Student: The target is a DUF4192 family protein, with this sequence: MTFEDLPDTWAAQPLEDPGLAADVVDLLVGHADRLDGCLCLLLLDHDLRLVQPLMVAEVGPERDPWGAREGLLAVLAPLDIGGVLGARGRDGSVLLTDTDRQWHEMLLDVCRHAEVPLLGAYLATPGTVRAFPPPLGAFGDVAS

The starting nanobody is: EVQLVESGGGLVQAGGSLRLSCVASGITISNLLMAWYRQPPGNERDWVATIWRSRTIYADSVKGRFTVSRDNAKNTLYLQMNSLEPEDTATYYCWDFATRIWGQGTLVTVSS

A model of the two together, with the target as the first chain:
């Protein structure tokens, strides 16, 4: 899956399909962004169509994930949007690290406090774009 | 007030080139997700190209012939059209995802 597989009508489509969302993330988070490290938020309207991305570039491995919390909350809280998709871009393999999990948890916390649904989260590495697993305690068909 | 104003259209012979401009006012377009569309006479608008920061993607029908670029200092989006063909005849529009507005369009006519 790559952004080159996007249908011509993608901009008019709700980003509900995980494959479509991953291809849009692949478009928005380029290879240079992944090598330098970034956080990209896809702002979606109430029909779940892309309005504009918000890019935080040069988010290297040394950056504390939770250091972005207050700034992101200030940006998201006043918005009248239908949801957000989050994308962490970084170098390395697609295998989730503790730092990736901290970025995901920070996004969950920010969206909860901003009262904006986090509709999905993605990891973009040079090799691929993958979805983060669902948050702990929120399983679809897993028995505990 | 946000406005997008396209210009640079005209009559050109097949094989020729034109450069279209889209000047934005009321919004800073640097690094925004934007697109070019075209509407052939009597037809629907077709997607031509998208630009996001420095990345571009093109419709198959224009790959290798058209190039999108952006001049942040002039708040202007460009479409360089080379090796024009009669089927490129259309009114060309720029479009901004954030405001969801269309420009007025600029007519390109490619004669055989």
């Amino acid at each position: 899956m790559t952004f080159e597989d996007l249908p011509d009508t993608w901009a008019a489509q709700p980003l509900e399909d995980p494959g479509l969302a991953a291809d849009v993330v692949d478009l928005l988070v380029g290879h240079a962004d992944r090598l330098d490290g970034c956080l990209c938020l896809l702002l979606l309207d109430h029909d779940l169509r892309l309005v504009q991305p918000l890019m935080v570039a040069e988010v290297g491995p040394e950056r504390d994930p939770w250091g972005a919390r207050e700034g992101l909350l200030a940006v998201l809280a006043p918005l009248d949007i239908g949801g957000v998709l989050g994308a962490r871009g970084r170098d390395g393999s697609v295998l989730l690290t503790d730092t990736d999990r901290q970025w995901h948890e920070m996004l969950l916390d920010v969206c909860r406090h901003a009262e904006v649904p986090l509709l999905g989260a993605y990891l973009a590495t040079p090799g691929t774009v993958r979805a983060f697993p669902p948050p702990l305690g929120a399983f679809g068909d897993v028995a505990s | 007030e946000v406005q997008l104003v396209e210009s640079g259209g005209g009559l050109v012979q097949a094989g020729g080139s034109l450069r279209l401009s889209c000047v934005a006012s009321g919004i800073t377009i640097s690094n925004l997700l934007m697109a070019w569309y075209r509407q052939p006479p009597g037809n629907e608008r077709d997607w031509v190209a998208t630009i996001w920061r420095s990345r571009t993607i093109y419709a198959d029908s224009v790959k290798g012939r058209f190039t999108v670029s952006r001049d942040n200092a002039k708040n202007t989006l460009y479409l360089q059209m080379n090796s024009l063909e009669p089927e490129d005849t259309a009114t060309y529009y720029c479009w901004d995802f954030a405001t969801r507005i269309w420009g007025q369009g600029t007519l390109v006519t490619v004669s055989s």

Tutor: All structures and effects on binding here are computational predictions, not measurements.

Student: Numbering each chain sequentially, the first step mutates the nanobody's leucine 32 to arginine and alanine 59 to glycine. What happens?

Tutor: Predicted binding stays about the same. In CDR1, Leu32 rests against the target's Gln52, which arginine only grazes. Gly59 in CDR2 brushes the target's Asp8. The binder's Thr50 gains contact with target Trp10, but its Arg53 leaves target Met55 and its Asp60 nears the like-charged Asp8. These changes may cancel, and neither mutation is kept.

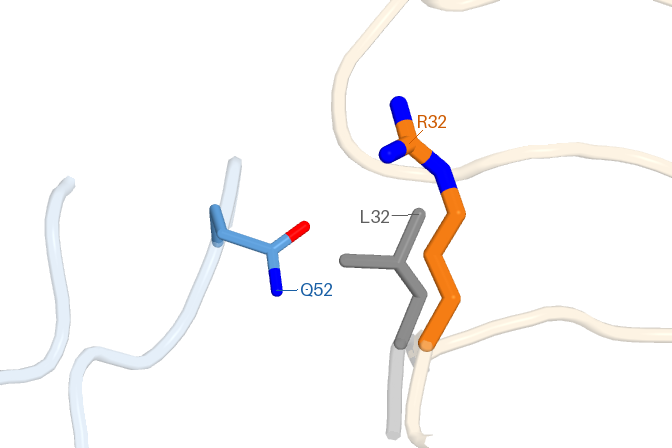
Leucine 32 to arginine beside the target's Gln52, with the old side chain gray, the new one orange and the target blue. Each close-up shows one of several predicted models, with close polar atoms joined by dashes; the text counts only contacts that most of the models share.

Student: What about threonine 56 to phenylalanine with arginine 100 to asparagine?

Tutor: The pair is predicted to diminish binding. Thr56 in CDR2 has no stable contact, but Arg100 in CDR3 forms a salt bridge with the target's Asp45 and a hydrogen bond to its Leu50 backbone. Short, neutral asparagine cannot supply that charge pair. The variant has no reliable placement on the target, so this explanation is an inference.

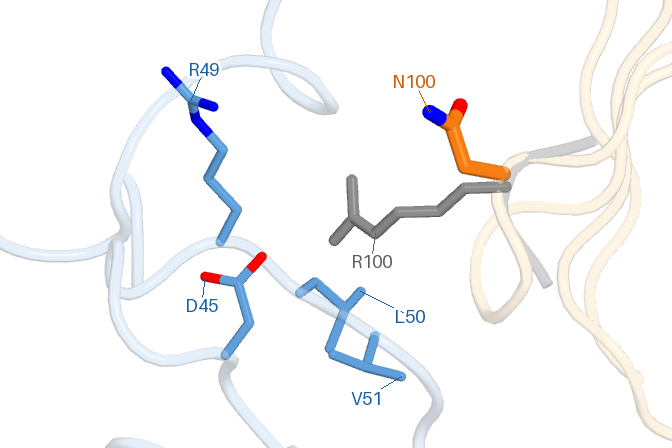
Arginine 100 to asparagine, overlaid on the earlier pose near target Asp45 and Leu50.

Student: And arginine 55 to phenylalanine with alanine 98 to proline?

Tutor: This too is expected to diminish binding. Arg55 in CDR2 hydrogen-bonds to the target backbone at Asp26 and Leu27 and lies against Gly30, while Ala98 in CDR3 touches target Gln52. Phenylalanine's side chain cannot donate those bonds, and proline restricts the loop. Either could hurt, but the new pose is too uncertain to tell.

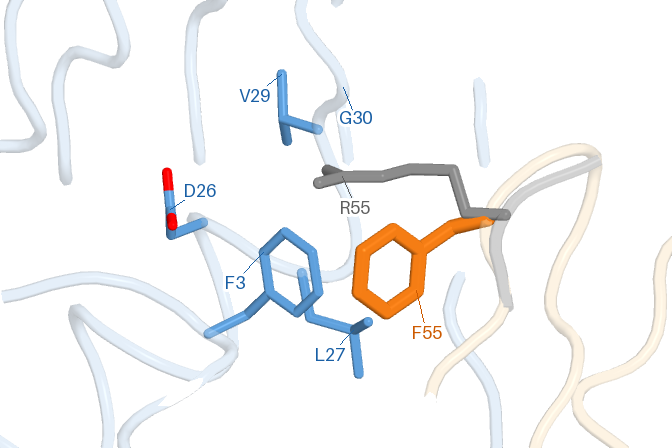
Arginine 55 to phenylalanine, overlaid on the earlier pose near target Asp26, Leu27 and Gly30.

Student: The next step takes arginine 55 to tyrosine and arginine 100 to serine.

Tutor: Predicted binding diminishes, and no convincing pose emerges. Both new side chains can form hydrogen bonds, but their hydroxyls probably cannot reproduce the arginines' bonds to the target backbone. Serine also has no charge to offer the target's Asp45.

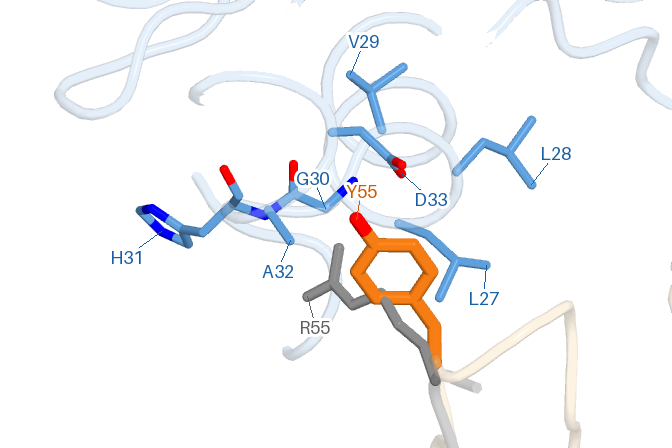
Arginine 55 to tyrosine, overlaid on the earlier pose along target Leu27 to Asp33.

Student: How does leucine 32 to phenylalanine fare with arginine 55 to proline?

Tutor: That step is predicted to diminish binding, and it leaves the pose uncertain. Proline removes Arg55's hydrogen bond donors and may reshape CDR2, while phenylalanine adds bulk where leucine meets the target's Gln52. Their effects cannot be separated.

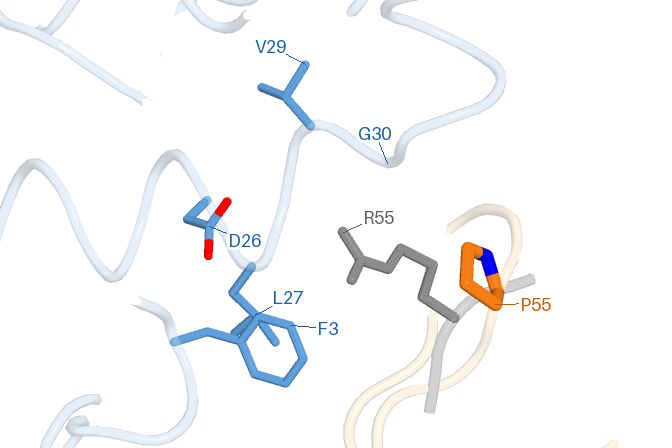
Arginine 55 to proline, with target Asp26, Leu27 and Gly30.

Student: What comes of leucine 33 to glutamine and arginine 100 to phenylalanine?

Tutor: Modelled binding diminishes. Leu33 in CDR1 nestles against the target's Leu50 and Pro53, with a backbone hydrogen bond to Gln52. Polar glutamine plausibly suits that greasy patch less well, and phenylalanine gives up the salt bridge to target Asp45. There is no trustworthy pose to show new contacts.

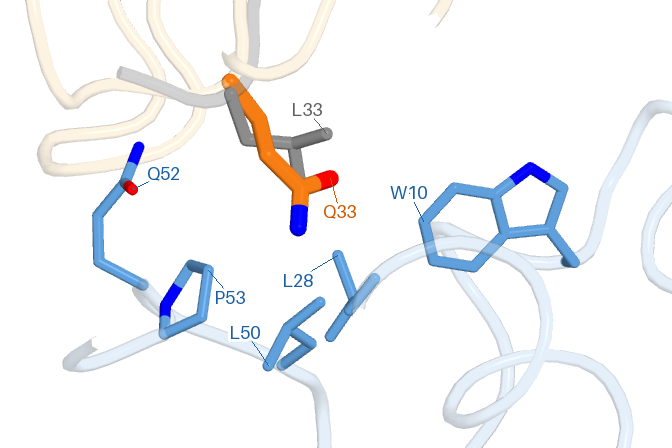
Leucine 33 to glutamine, overlaid on the earlier pose near target Leu50, Gln52 and Pro53.

Student: And arginine 55 to tyrosine, now with phenylalanine 97 to methionine?

Tutor: The combination is predicted to diminish binding, with no settled pose. Phe97 in CDR3 sits against the target's Trp10 and Ala11, where flexible methionine may be a poor substitute for a flat ring. Tyr55 appears in a second losing pair, though never alone.

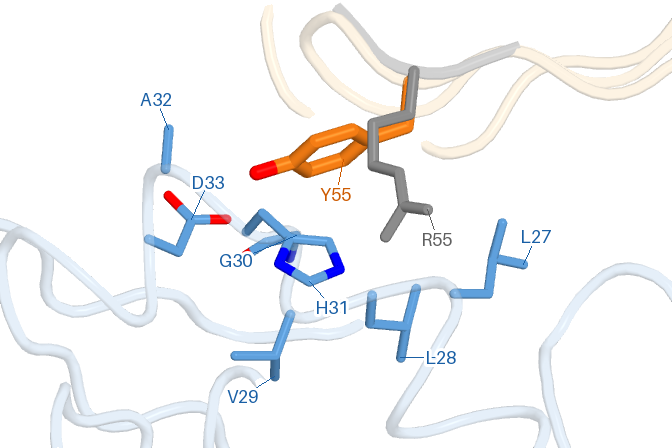
Arginine 55 to tyrosine, overlaid on the earlier pose near target Leu27, Gly30 and Asp33.

Student: What about phenylalanine 97 to isoleucine with arginine 100 to glycine?

Tutor: Binding is expected to diminish, and the nanobody cannot be placed reliably. Isoleucine is still hydrophobic but offers the target's Trp10 no aromatic face. Glycine has no side chain to reach target Asp45 or Leu50, and may also loosen CDR3.

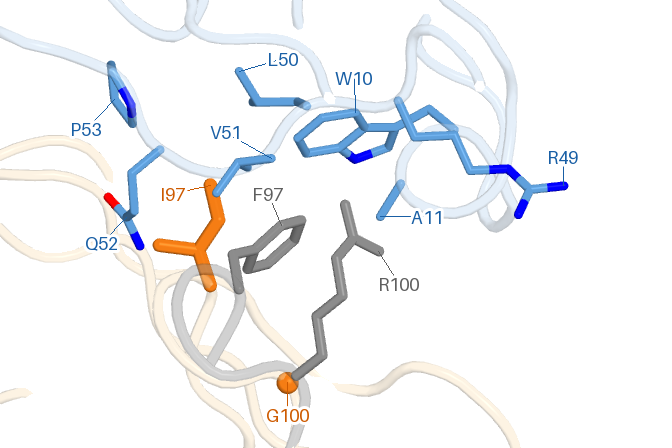
Phenylalanine 97 to isoleucine and arginine 100 to glycine, overlaid on the earlier pose near target Trp10, Ala11 and Leu50.

Student: Next come alanine 98 to serine and arginine 100 to glutamate.

Tutor: They are predicted to diminish binding. Serine adds a hydroxyl where alanine touches the target's Gln52, and glutamate reverses the charge that pairs with its Asp45. Repulsion is a reasonable guess, although the pose is too doubtful to show it.

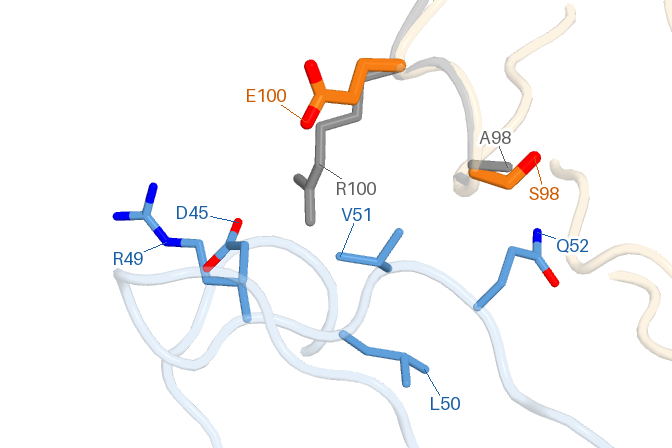
Arginine 100 to glutamate and alanine 98 to serine, overlaid on the earlier pose near target Asp45, Leu50 and Gln52.

Student: And leucine 32 to phenylalanine with arginine 100 to isoleucine?

Tutor: Computed binding diminishes here too, without a dependable pose. Isoleucine replaces neither the salt bridge nor the side-chain hydrogen bond, and phenylalanine may crowd the target's Gln52. Every pair that removes Arg100 has lost ground, which suggests that it matters. The starting nanobody remains the best design so far.

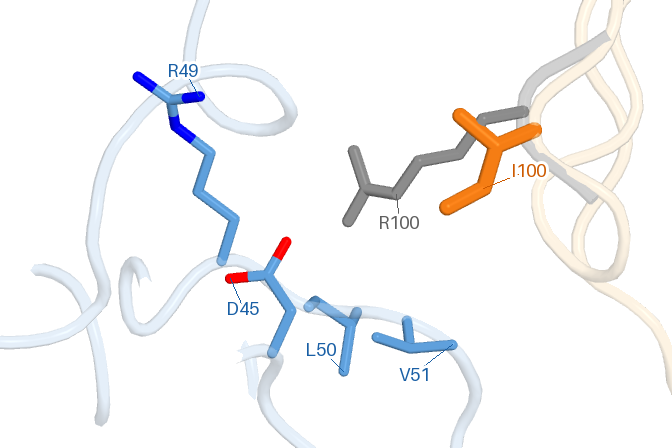
Arginine 100 to isoleucine, overlaid on the earlier pose near target Asp45 and Leu50.

Student: What do leucine 32 to isoleucine and isoleucine 57 to methionine do?

Tutor: They leave predicted binding essentially unchanged. Ile32 keeps the contact with the target's Gln52. In CDR2, Ile57 lies against target Phe3 and Leu27, and the longer methionine also reaches Leu6. Both mutations preserve hydrophobic character, but the added contact brings no clear gain, and neither is kept.

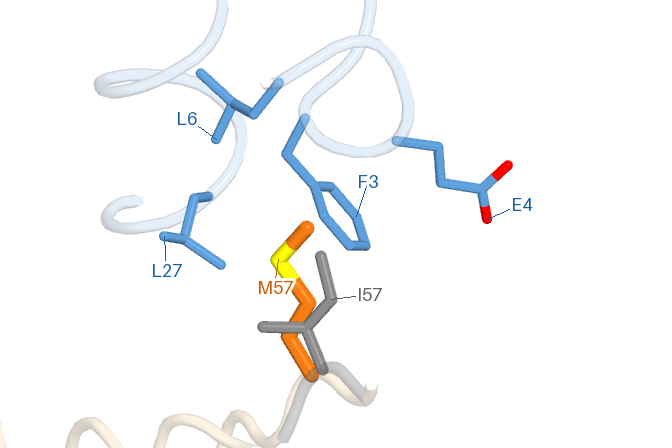
Isoleucine 57 to methionine, with target Phe3, Leu6 and Leu27.

Student: How about arginine 53 to glycine with isoleucine 57 to arginine?

Tutor: Binding is predicted to hold roughly level. Glycine gives up the CDR2 salt bridge to the target's Asp33 and the contact with its Met55. Arg57 still lies against target Phe3 and Leu27 and adds a hydrogen bond to the Leu27 backbone. The pose shifts as well: the backbone bond to target Gln52 passes from the binder's Leu33 to its Asn31, and its Trp52 meets target Leu54 but loses a hydrogen bond. The gains may offset the losses, and the pair is set aside.

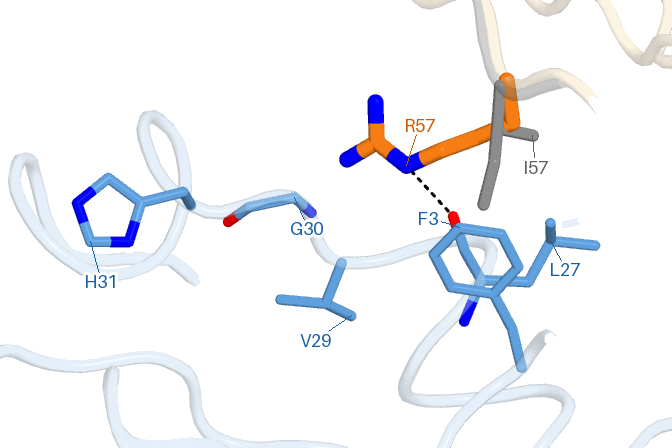
Isoleucine 57 to arginine near target Phe3 and Leu27, with the old binder overlaid on the new pose.

Student: And leucine 32 to aspartate with arginine 53 to tryptophan?

Tutor: This step is predicted to diminish binding and gives no clear pose. Bulky, neutral tryptophan cannot keep the salt bridge to the target's Asp33, while aspartate puts a charge where leucine leans on target Gln52. Either could be responsible.

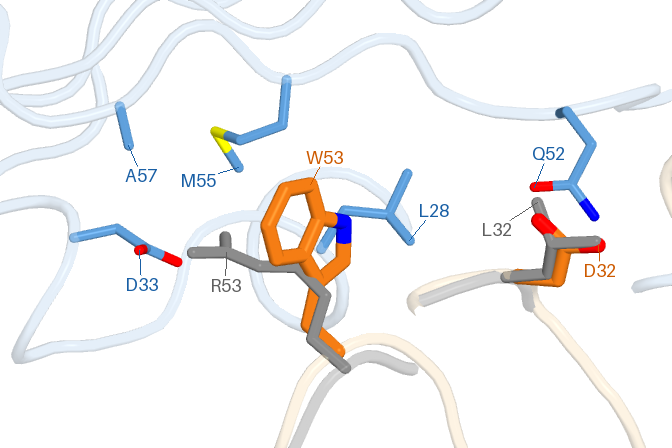
Arginine 53 to tryptophan and leucine 32 to aspartate, overlaid on the earlier pose near target Asp33, Gln52 and Met55.

Student: What if leucine 32 to asparagine accompanies arginine 53 to glycine?

Tutor: Predicted binding diminishes, and the placement is unreliable. Gly53 is tolerated alongside Arg57, so losing the bridge to target Asp33 is not always costly. Perhaps Arg57 compensates there, or asparagine fits poorly against target Gln52 here.

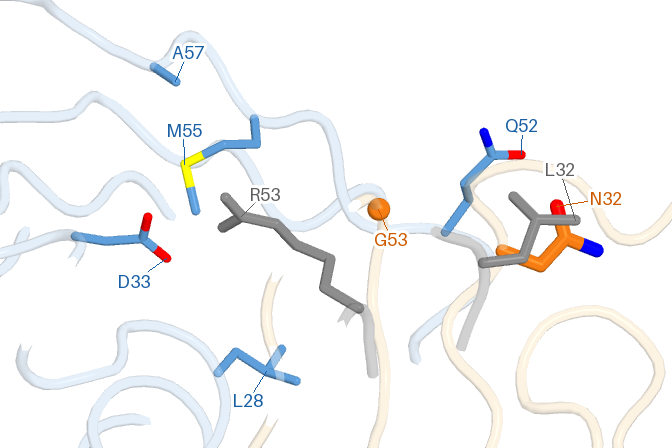
Arginine 53 to glycine and leucine 32 to asparagine, with target Asp33, Gln52 and Met55.

Student: What about tryptophan 52 to tyrosine with phenylalanine 97 to leucine?

Tutor: The pair is expected to diminish binding. Trp52 in CDR2 covers the target's Leu28, Pro53 and Met55 and hydrogen-bonds to the Leu28 backbone. Tyrosine shrinks that ring system, and leucine removes the ring beside target Trp10. Without a credible pose, this step alone cannot assign the loss.

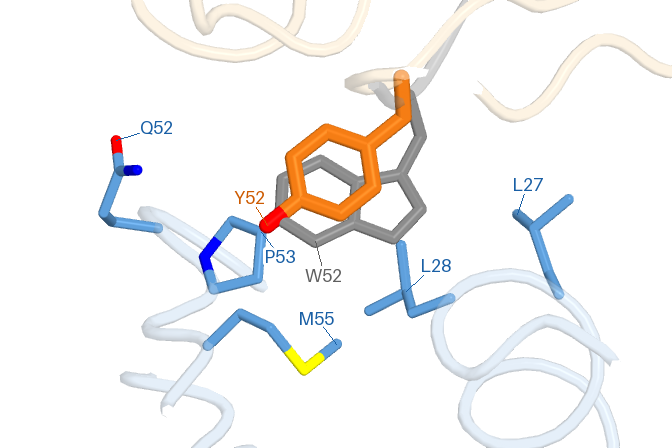
Tryptophan 52 to tyrosine, with target Leu28, Pro53 and Met55.

Student: And tryptophan 52 to tyrosine with isoleucine 57 to leucine?

Tutor: This is predicted to boost binding greatly, and it becomes the best design so far. Tyr52 keeps the target's Leu28 and Pro53, giving up Met55 and the hydrogen bond. Leu57 keeps target Phe3 and Leu27 and adds Leu6, while the binder's Trp47 and Thr50 both gain contact with target Trp10. The smaller ring and different branching may let the hydrophobic surfaces settle together, though neither mutation can take sole credit. Since Tyr52 is accommodated here, losing Phe97 looks like the likelier problem in the previous step.

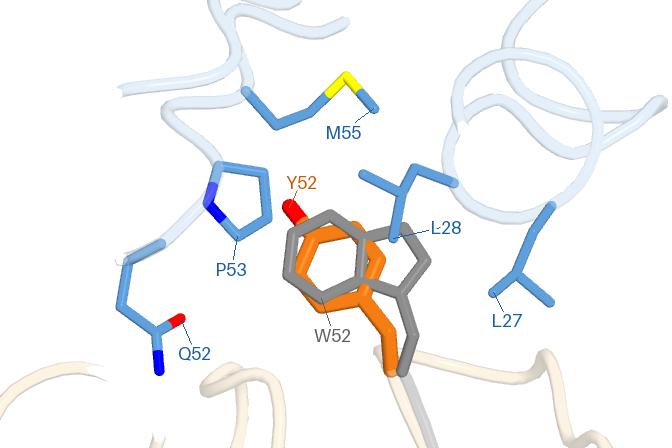
Tryptophan 52 to tyrosine, with target Leu27, Leu28, Pro53 and Met55.

Student: With Tyr52 and Leu57 carried forward, what do leucine 32 to arginine and threonine 56 to serine do?

Tutor: They are predicted to boost binding, and both join the best design so far. The contacts do not explain why. Arg32 only skims the target's Gln52, where leucine rests more closely, and serine, like threonine, hardly reaches target Phe3 and Leu27. The binder's Asp96 even loses a hydrogen bond to that Gln52. The earlier pair containing Arg32 makes no clear difference, so Ser56 or the changed background may matter.

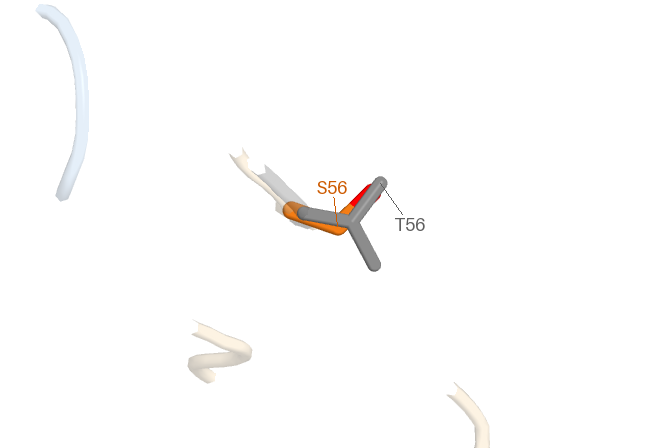
Threonine 56 to serine, with no target residue close enough to be drawn.

Student: From that design, how do arginine 55 to leucine and leucine 57 to lysine fare?

Tutor: They are predicted to diminish binding sharply, and neither is kept. By now Arg55 lies along the target's Phe3, Leu27 and Gly30 and bonds to its Asp26 backbone, despite the like charge of target Arg34 nearby. Leucine cannot make that bond. Leu57 sits among target Phe3, Leu6, Trp10 and Leu27, where burying lysine's charge could be costly. However, Arg57 is tolerated earlier in a shifted pose, so charge alone is an incomplete explanation, and this variant has no reliable pose to inspect.

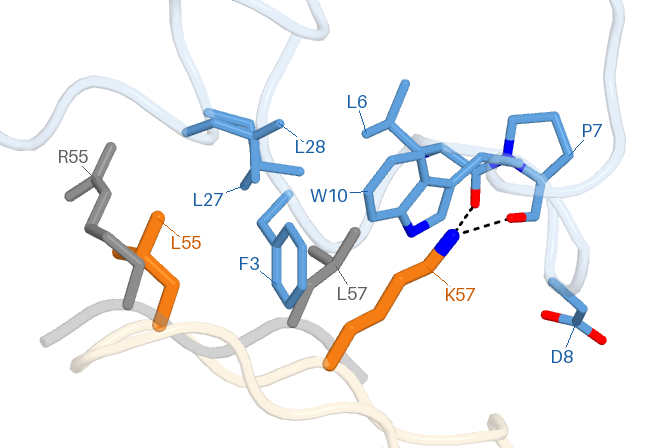
Arginine 55 to leucine and leucine 57 to lysine, with target Phe3, Leu6, Trp10 and Leu27.

Student: Which design is best overall?

Tutor: The one carrying leucine 32 to arginine, tryptophan 52 to tyrosine, threonine 56 to serine and isoleucine 57 to leucine. It is predicted to bind far better than the start, with a confidently modelled interface.

Its sequence is: EVQLVESGGGLVQAGGSLRLSCVASGITISNRLMAWYRQPPGNERDWVATIYRSRSLYADSVKGRFTVSRDNAKNTLYLQMNSLEPEDTATYYCWDFATRIWGQGTLVTVSS

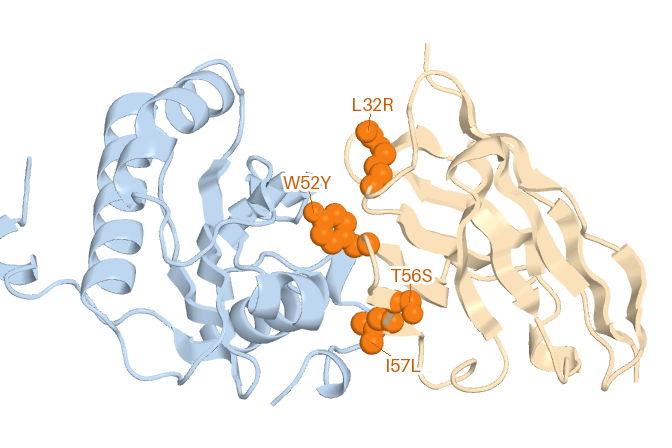
The whole final complex, with the target pale blue, the binder pale orange and the side chains that differ from the start as orange spheres.

Student: So what does this target want from a binder?

Tutor: The predictions favor well-fitted hydrophobic contacts supported by arginines. The largest gain comes from Tyr52 and Leu57 together, with the ring on the target's Leu28 and Pro53 and the leucine among its Phe3, Leu6, Trp10 and Leu27. The binder's Trp47, Thr50 and Phe97 also gather around that Trp10, and position 97 appears to prefer its aromatic ring. Binder Leu33 supplies a nonpolar side chain for target Leu50 and Pro53.

For polar contacts, the predictions favor Arg100, which reaches the target's Asp45 and Leu50 backbone, and Arg55, which reaches its Asp26 backbone. Binder Arg53 pairs with target Asp33, though it is dispensable in one combination. Arg32 and Ser56 help as a pair, for no evident structural reason.

The changes to avoid are replacing Arg55, Arg100 or Phe97 and, on thinner evidence, making position 33 polar. Each warning rests on paired mutations, and as Tyr52 shows, the same mutation can appear in a predicted loss or a large predicted gain depending on its partner.